Q: How does an antibody grip a surface where a greasy loop of proline, phenylalanine and glycine lies among positively charged side chains? That is the problem at this site on ferrous iron transport protein A from Acidobacteriota.

The target is: MNLYQARSLSLLRISLISGGWGVRRNLNQLGLHVGDEISVVRKAPFGGPLVVDTRGHRVAIGRRLAEKIGVEVLP

The starting Fv is: VH: QVQLVQSGAEVKKPGSSVKVSCKASGGTFSIYTDSWVRQAPGQGLEWMGGITSTLGTTNYAQKFQGRVTITADESTSTAYMELSSLRSEDTAVYYCARVGYDTTNGRVDRDDFEAIWGQGTTVTVSS VL: QSALTQPASVSASPGQSITISCTGTSSDVGAYDYVSWYQQHPGKAPKLLIFDVSERPSGVSHRFSGSKSGNTASLTISGLQAEDEADYYCASQGDDDDVVFGTGTKVTVL

Here is the predicted structure of the unmutated complex.
Amino acid sequence: MNLYQARSLSLLRISLISGGWGVRRNLNQLGLHVGDEISVVRKAPFGGPLVVDTRGHRVAIGRRLAEKIGVEVLP
Amino acid sequence: QVQLVQSGAEVKKPGSSVKVSCKASGGTFSIYTDSWVRQAPGQGLEWMGGITSTLGTTNYAQKFQGRVTITADESTSTAYMELSSLRSEDTAVYYCARVGYDTTNGRVDRDDFEAIWGQGTTVTVSS
Amino acid sequence: QSALTQPASVSASPGQSITISCTGTSSDVGAYDYVSWYQQHPGKAPKLLIFDVSERPSGVSHRFSGSKSGNTASLTISGLQAEDEADYYCASQGDDDDVVFGTGTKVTVL
């Protein structure tokens, strides 16, 4: 599933990143990589940005970028 | 404090088009989505579509596919919604709404979230 | 996509609690936590009350609470006050990009 589909407070691992150079550059600037453990903290309405917790700090991720991040739910 | 200011009321004839603007002032968001919602007289809210700031991508409600065009000019912090082939049923108040975060290098502090509505733009379609 | 189903009206006396339902499907309200609630007074733009099913934005009274079970989301207004008389809309998203509003509920304070 993609990151936008994930339920709040689920512990997740980034399993893949789909998309071109712009997507990969944006994710690198946010410090997000395949294998990272993250959780969804907040979901804004109207297809608005997500807030995720990564390594103890929070980053905002736009919907279309989140849709290009594949995740798996961790137990 | 960010405010959304929309363009003024318009009276249009059937078959024409209307373009409504929505300008953010008093600040900027680093990551946001602008949406357009209309409300016909005495009716409920209806989502038309939106545009994201990061990738500039648009989403349109199926009902408006082919008639609505949503754009943004980030240099002026202004979003636009254009509705074509107007009919009397398009008479409504058109709202823009923004959901966004102010970020520093992608980081969000806990007081940055805002959901803001414009004042609305009345569009009247009459023959 | 059909509008989410809400009761047309709900009324109660000041100080009472009311609950407004918002029924969608297993593809939207049942599948995702993208439920939000809006308050609209006559002639005014809507105001966000609840997002992410149950979260309140800064400045929204703790008298407003949200929840969901199955395909139905609920907004509860406790300690009903005269200024709560307004129209209330839920909204949700599903697998597609569409945002769908509920049919709206008029709350009357008796």

A: It has to cover nonpolar atoms without leaving charges or backbone groups short of partners. Every structure and binding effect discussed here is inferred by computation, not observed. HC and LC mark the binder's heavy and light chains, and unprefixed residues are the target's. Numbering runs sequentially along each chain, not by an antibody scheme.

Q: What does LC Y32H, in CDR-L1, do?

A: This candidate is expected to bind about as well as the start, which remains the working design. Tyrosine rests against Q5, while histidine only grazes it, suggesting that this contact matters little here.

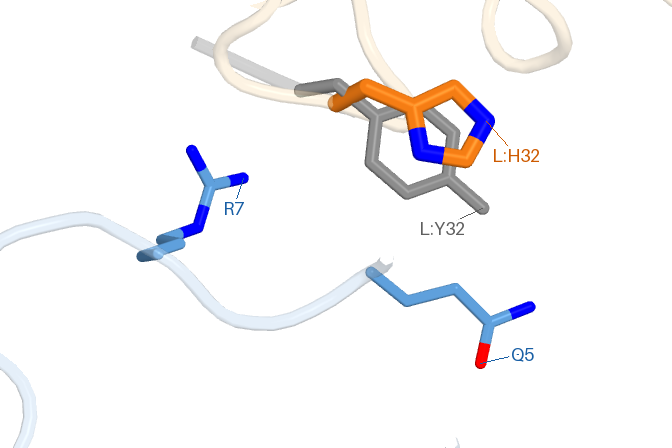
LC Y32H is shown near Q5 and R7, with the old side chain gray, the new one orange and target residues blue. Each close-up shows one of several predicted models, with close polar atoms joined by dashes; the discussion ignores those that don't recur across predictions.

Q: And HC Y32K, in CDR-H1?

A: Predicted binding hardly changes, and the mutation is not kept. The tyrosine only brushes P49, and lysine finds no lasting partner. HC F113 also loses contact with A44, at no evident cost.

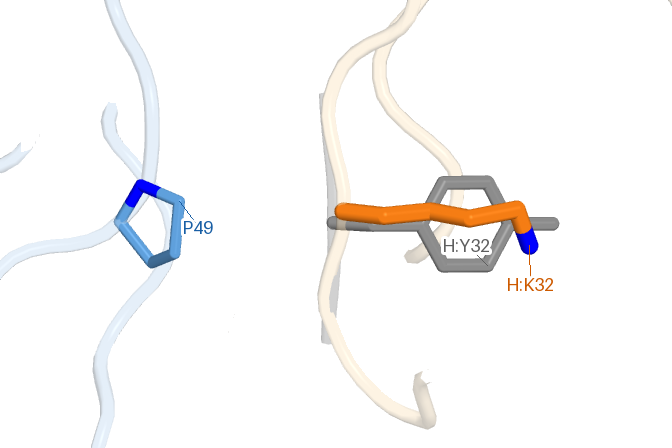
HC Y32K is shown with target P49.

Q: What about HC T52L in CDR-H2 together with HC F113S in CDR-H3?

A: The pair is expected to make a weaker binder and is dropped. HC T52 has no stable contact, whereas HC F113 lies against A44 and P45. Losing that ring may cost nonpolar packing, but the candidate cannot be placed reliably, and neither mutation can be singled out.

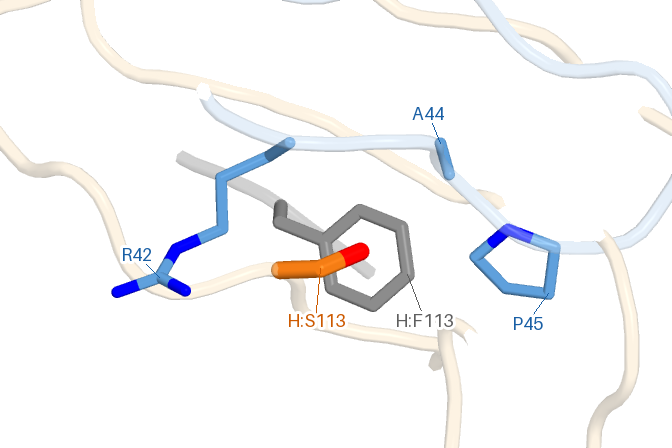
HC F113S is shown with R42, A44 and P45.

Q: Does HC T103S, in CDR-H3, matter?

A: Binding is expected to stay much the same, so threonine stays. Its glancing contact with A60 disappears with serine, while HC F113 picks up R42 and LC K68 no longer sits near the similarly charged R7.

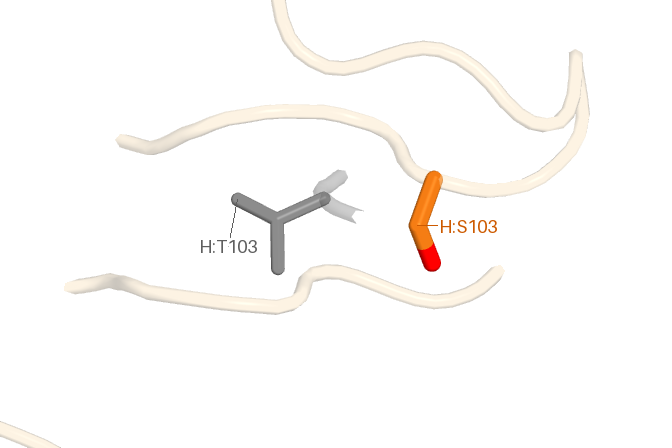
HC T103S is shown with the old binder laid onto the new pose and no target residue close enough to draw.

Q: How does LC S36L, at the end of CDR-L1, fare?

A: A far weaker binder is expected, and it is discarded. The small serine sits just within reach of P45. Leucine may crowd the space that receives the target's loop, though there is no dependable pose to confirm this.

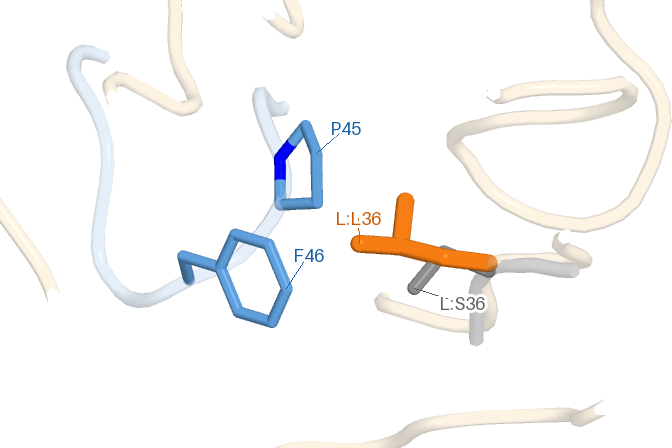
LC S36L is laid onto the earlier design's pose, beside P45 and F46.

Q: What happens with HC T57Q, in CDR-H2?

A: It is expected to be a comparable binder, leaving the working design unchanged. Glutamine leans on R64 as threonine does, so either polar side chain seems to serve.

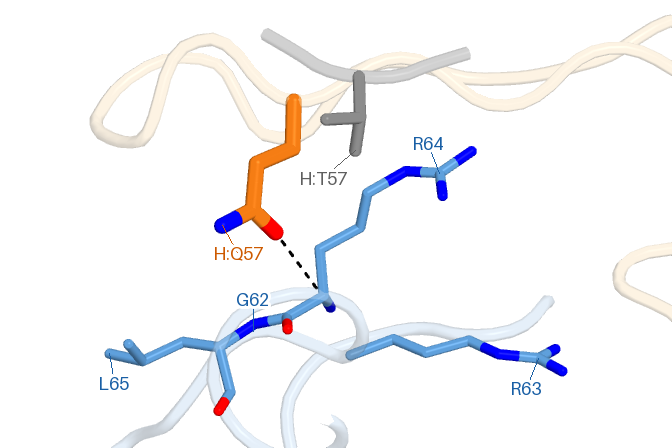
HC T57Q is shown with G62, R63, R64 and L65.

Q: Suppose LC Y34F in CDR-L1 is combined with LC D52L in CDR-L2?

A: That candidate is expected to be a weaker binder and is set aside. LC Y34 hydrogen-bonds to the backbone of Y4 and lies against Y4 and K43. LC D52 hydrogen-bonds to S8 and also touches K43. Neither replacement side chain can form such bonds, a plausible cost, but the new pose is uncertain and the effects cannot be separated.

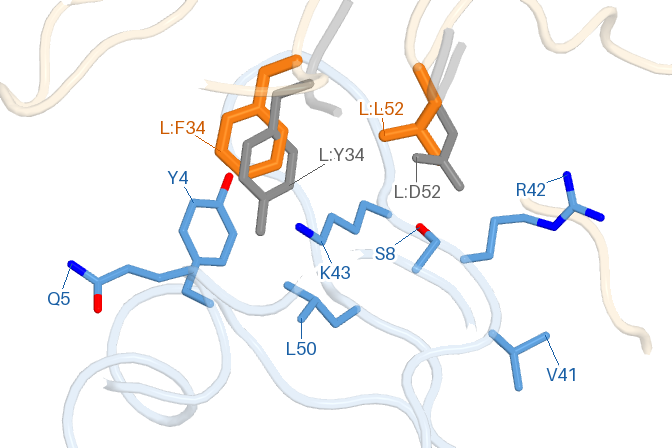
LC Y34F and LC D52L are shown with target residues including Y4, S8, R42 and K43.

Q: And HC T57Y with HC F113Y?

A: Together they are expected to give a weaker binder, so neither is kept. The original residues meet R64 and the A44–P45 stretch, respectively. Extra bulk at the former or a hydroxyl at the latter might fit poorly, but no trustworthy pose settles it.

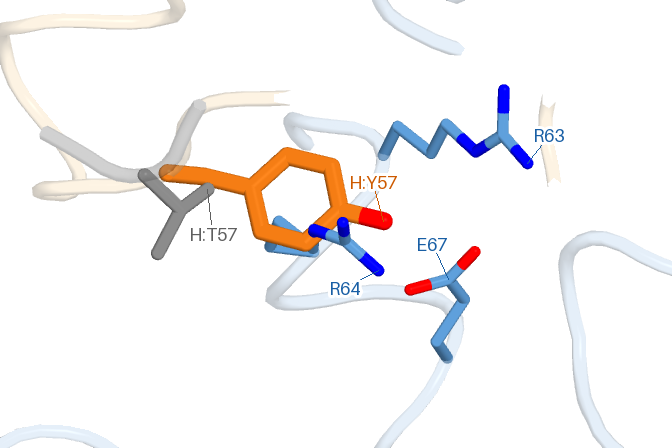
HC T57Y is laid onto the earlier design's pose, near R63, R64 and E67.

Q: What does LC Y34P do on its own?

A: It is expected to be a stronger binder and becomes the working design. Proline keeps the K43 contact but gives up Y4, and the salt bridge from LC D33 to R7 goes too. Meanwhile LC D52 and LC E55 settle against R42. Proline restricts the backbone, so it may favor a loop shape that lets neighboring CDR-L2 approach.

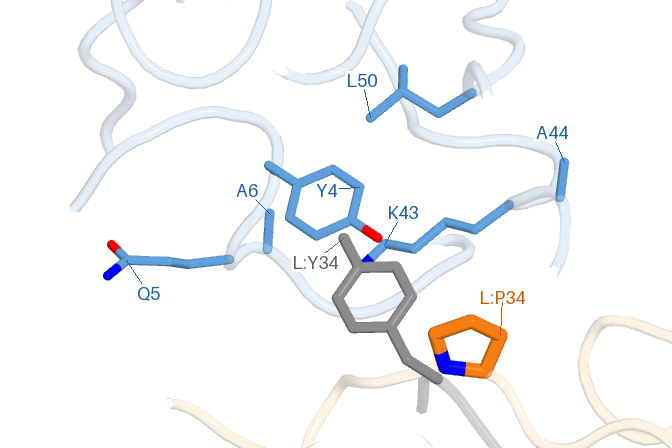
LC Y34P is shown with target residues including Y4, K43 and A44.

Q: What if that position becomes lysine, LC P34K?

A: The expectation is a weaker binder, so proline stays. Lysine hydrogen-bonds to Y4 and the backbone of A44, and the R7 salt bridge returns. However, LC D52 leaves R42, HC I31 leaves I61 and HC Y101 leaves A60. As with tyrosine, reaching Y4 from here seems less valuable than the overall fit that proline allows.

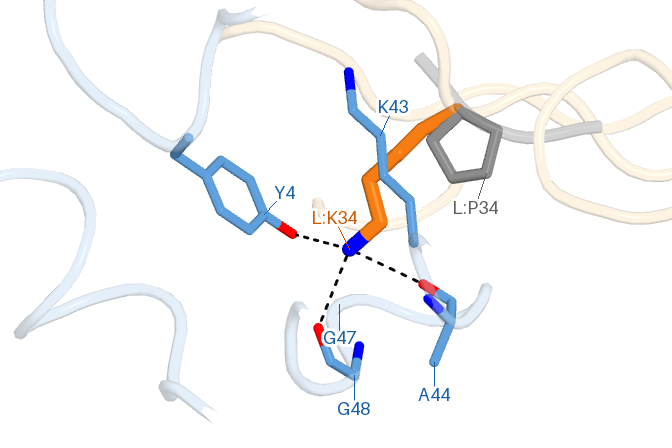
LC P34K is shown with Y4, K43, A44, G47 and G48.

Q: How about HC R107L with HC R110D, both in CDR-H3?

A: This candidate is expected to be a stronger binder, and both mutations are carried forward. HC R107 touches and hydrogen-bonds to H57, whereas leucine merely skims H57, R58 and V59. HC R110 has no steady partner, but aspartate there forms a salt bridge with R42. A less positive loop plausibly suits this arginine-rich surface, although neither mutation is tested alone.

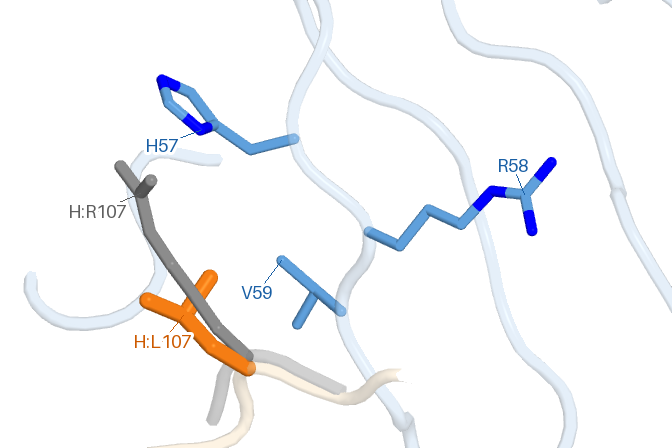
HC R107L is shown with H57, R58 and V59.

Q: What comes of HC G100R in CDR-H3 plus LC A31G in CDR-L1?

A: A weaker binder is expected, and the working design stands. The arginine finds no stable partner where glycine lightly touches P49, and LC position 31 loses its backbone hydrogen bond to R7. Also lost are the hydrogen bonds from HC T33 to G47 and HC G106 to A60, and the bridge from HC D110 to R42. Either mutation could be shifting the loops.

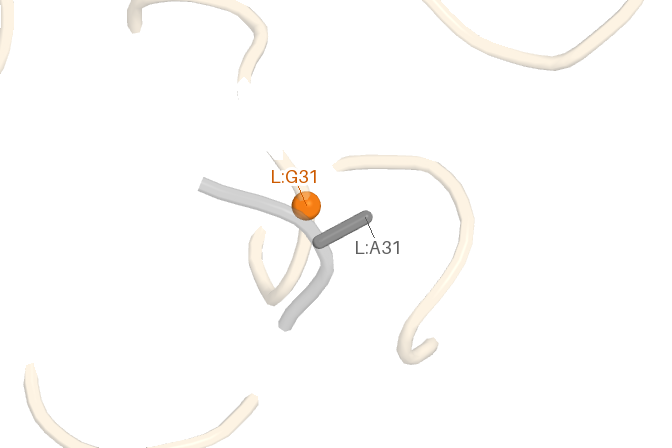
LC A31G is shown with the old binder laid onto the new pose and no target residue within drawing range.

Q: And HC V108L, in CDR-H3?

A: It is expected to be a weaker binder, so valine is retained. Valine nestles against V51, R58 and A60 while its backbone pairs with that of R58. Leucine keeps the packing and adds V59, but that pairing disappears, as does the one between HC G106 and A60. Beta-branched valine favors an extended backbone, which probably helps align the loop with the target's strand.

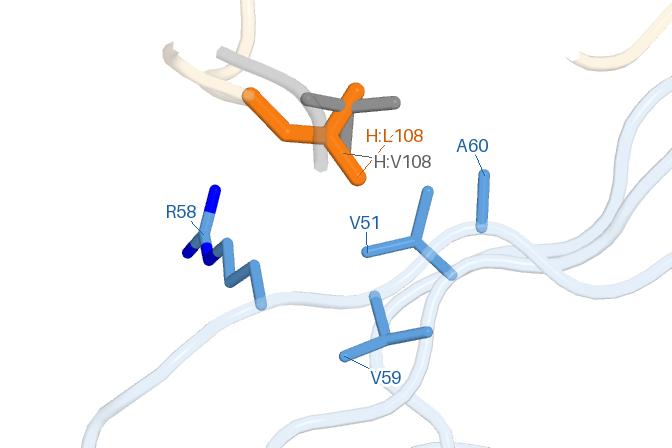
HC V108L is shown with V51, R58, V59 and A60.

Q: What about LC Q93D with LC G94T, in CDR-L3?

A: The result is expected to be a far stronger binder and becomes the working design. The glutamine by now only grazes Y4 and G47. Aspartate fits against P45 and F46, hydrogen-bonds to the backbone of F46 and G47, and forms a salt bridge with R63. The threonine's backbone also bonds to R63, where glycine has no steady contact. A carboxylate seems well matched to backbone amides beside an arginine, but this comparison cannot divide the credit.

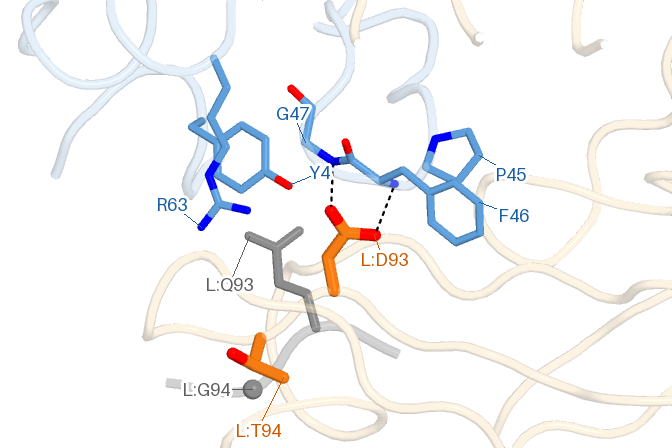
LC Q93D and LC G94T are shown with Y4, P45, F46, G47 and R63, the old binder laid onto the new pose.

Q: What does LC D93E do?

A: Glutamate is expected to make a far weaker binder, so aspartate stays. It retains the R63 bridge and the G47 bond and adds a hydrogen bond to Y4, but loses the F46 backbone bond and the close fit against P45 and F46. Elsewhere, HC N59 lets go of R64. Since the charge is unchanged, side-chain length appears decisive.

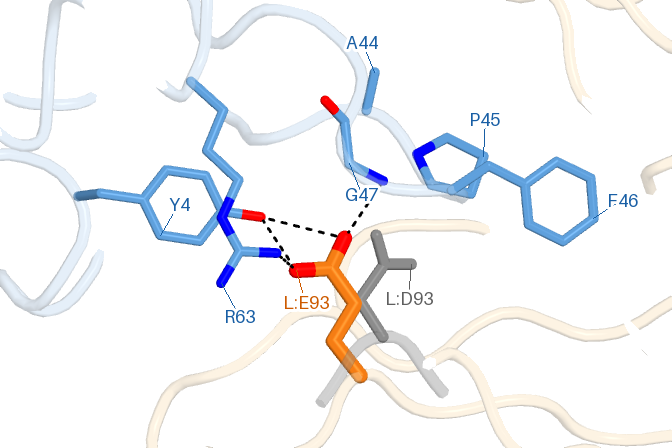
LC D93E is shown with Y4, A44, P45, F46, G47 and R63.

Q: Which design comes out best overall?

A: The one carrying HC R107L, HC R110D, LC Y34P, LC Q93D and LC G94T, which is expected to be a far stronger binder than the start and has a confidently modelled interface.

Its sequence is: VH: QVQLVQSGAEVKKPGSSVKVSCKASGGTFSIYTDSWVRQAPGQGLEWMGGITSTLGTTNYAQKFQGRVTITADESTSTAYMELSSLRSEDTAVYYCARVGYDTTNGLVDDDDFEAIWGQGTTVTVSS VL: QSALTQPASVSASPGQSITISCTGTSSDVGAYDPVSWYQQHPGKAPKLLIFDVSERPSGVSHRFSGSKSGNTASLTISGLQAEDEADYYCASDTDDDDVVFGTGTKVTVL

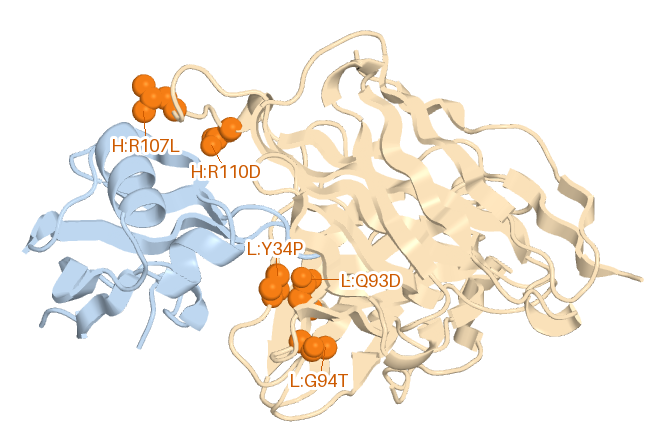
The whole final complex is shown with the target pale blue, the binder pale orange and side chains that differ from the start as orange spheres.

Q: So what does this target want from a binder?

A: The predictions favor a largely nonpolar cradle for P45 and F46. HC W117, LC Y38, LC V99 and LC F101 surround the phenylalanine, while HC V99, LC F51 and the small LC S36 meet the proline. Around it they favor acidic side chains: aspartate at LC 93 for the loop backbone and R63, HC D110 for R42 and R58, LC E55 for R42, and LC D97 for R63 and R64. They also prefer proline at LC 34, and valine at HC 108, where CDR-H3 pairs with the target's strand.

They disfavor leucine at LC 36 or HC 108, lysine in place of proline at LC 34, and glutamate at LC 93. Added contacts or a matching charge do not appear to compensate for a poorer fit to the target's backbone.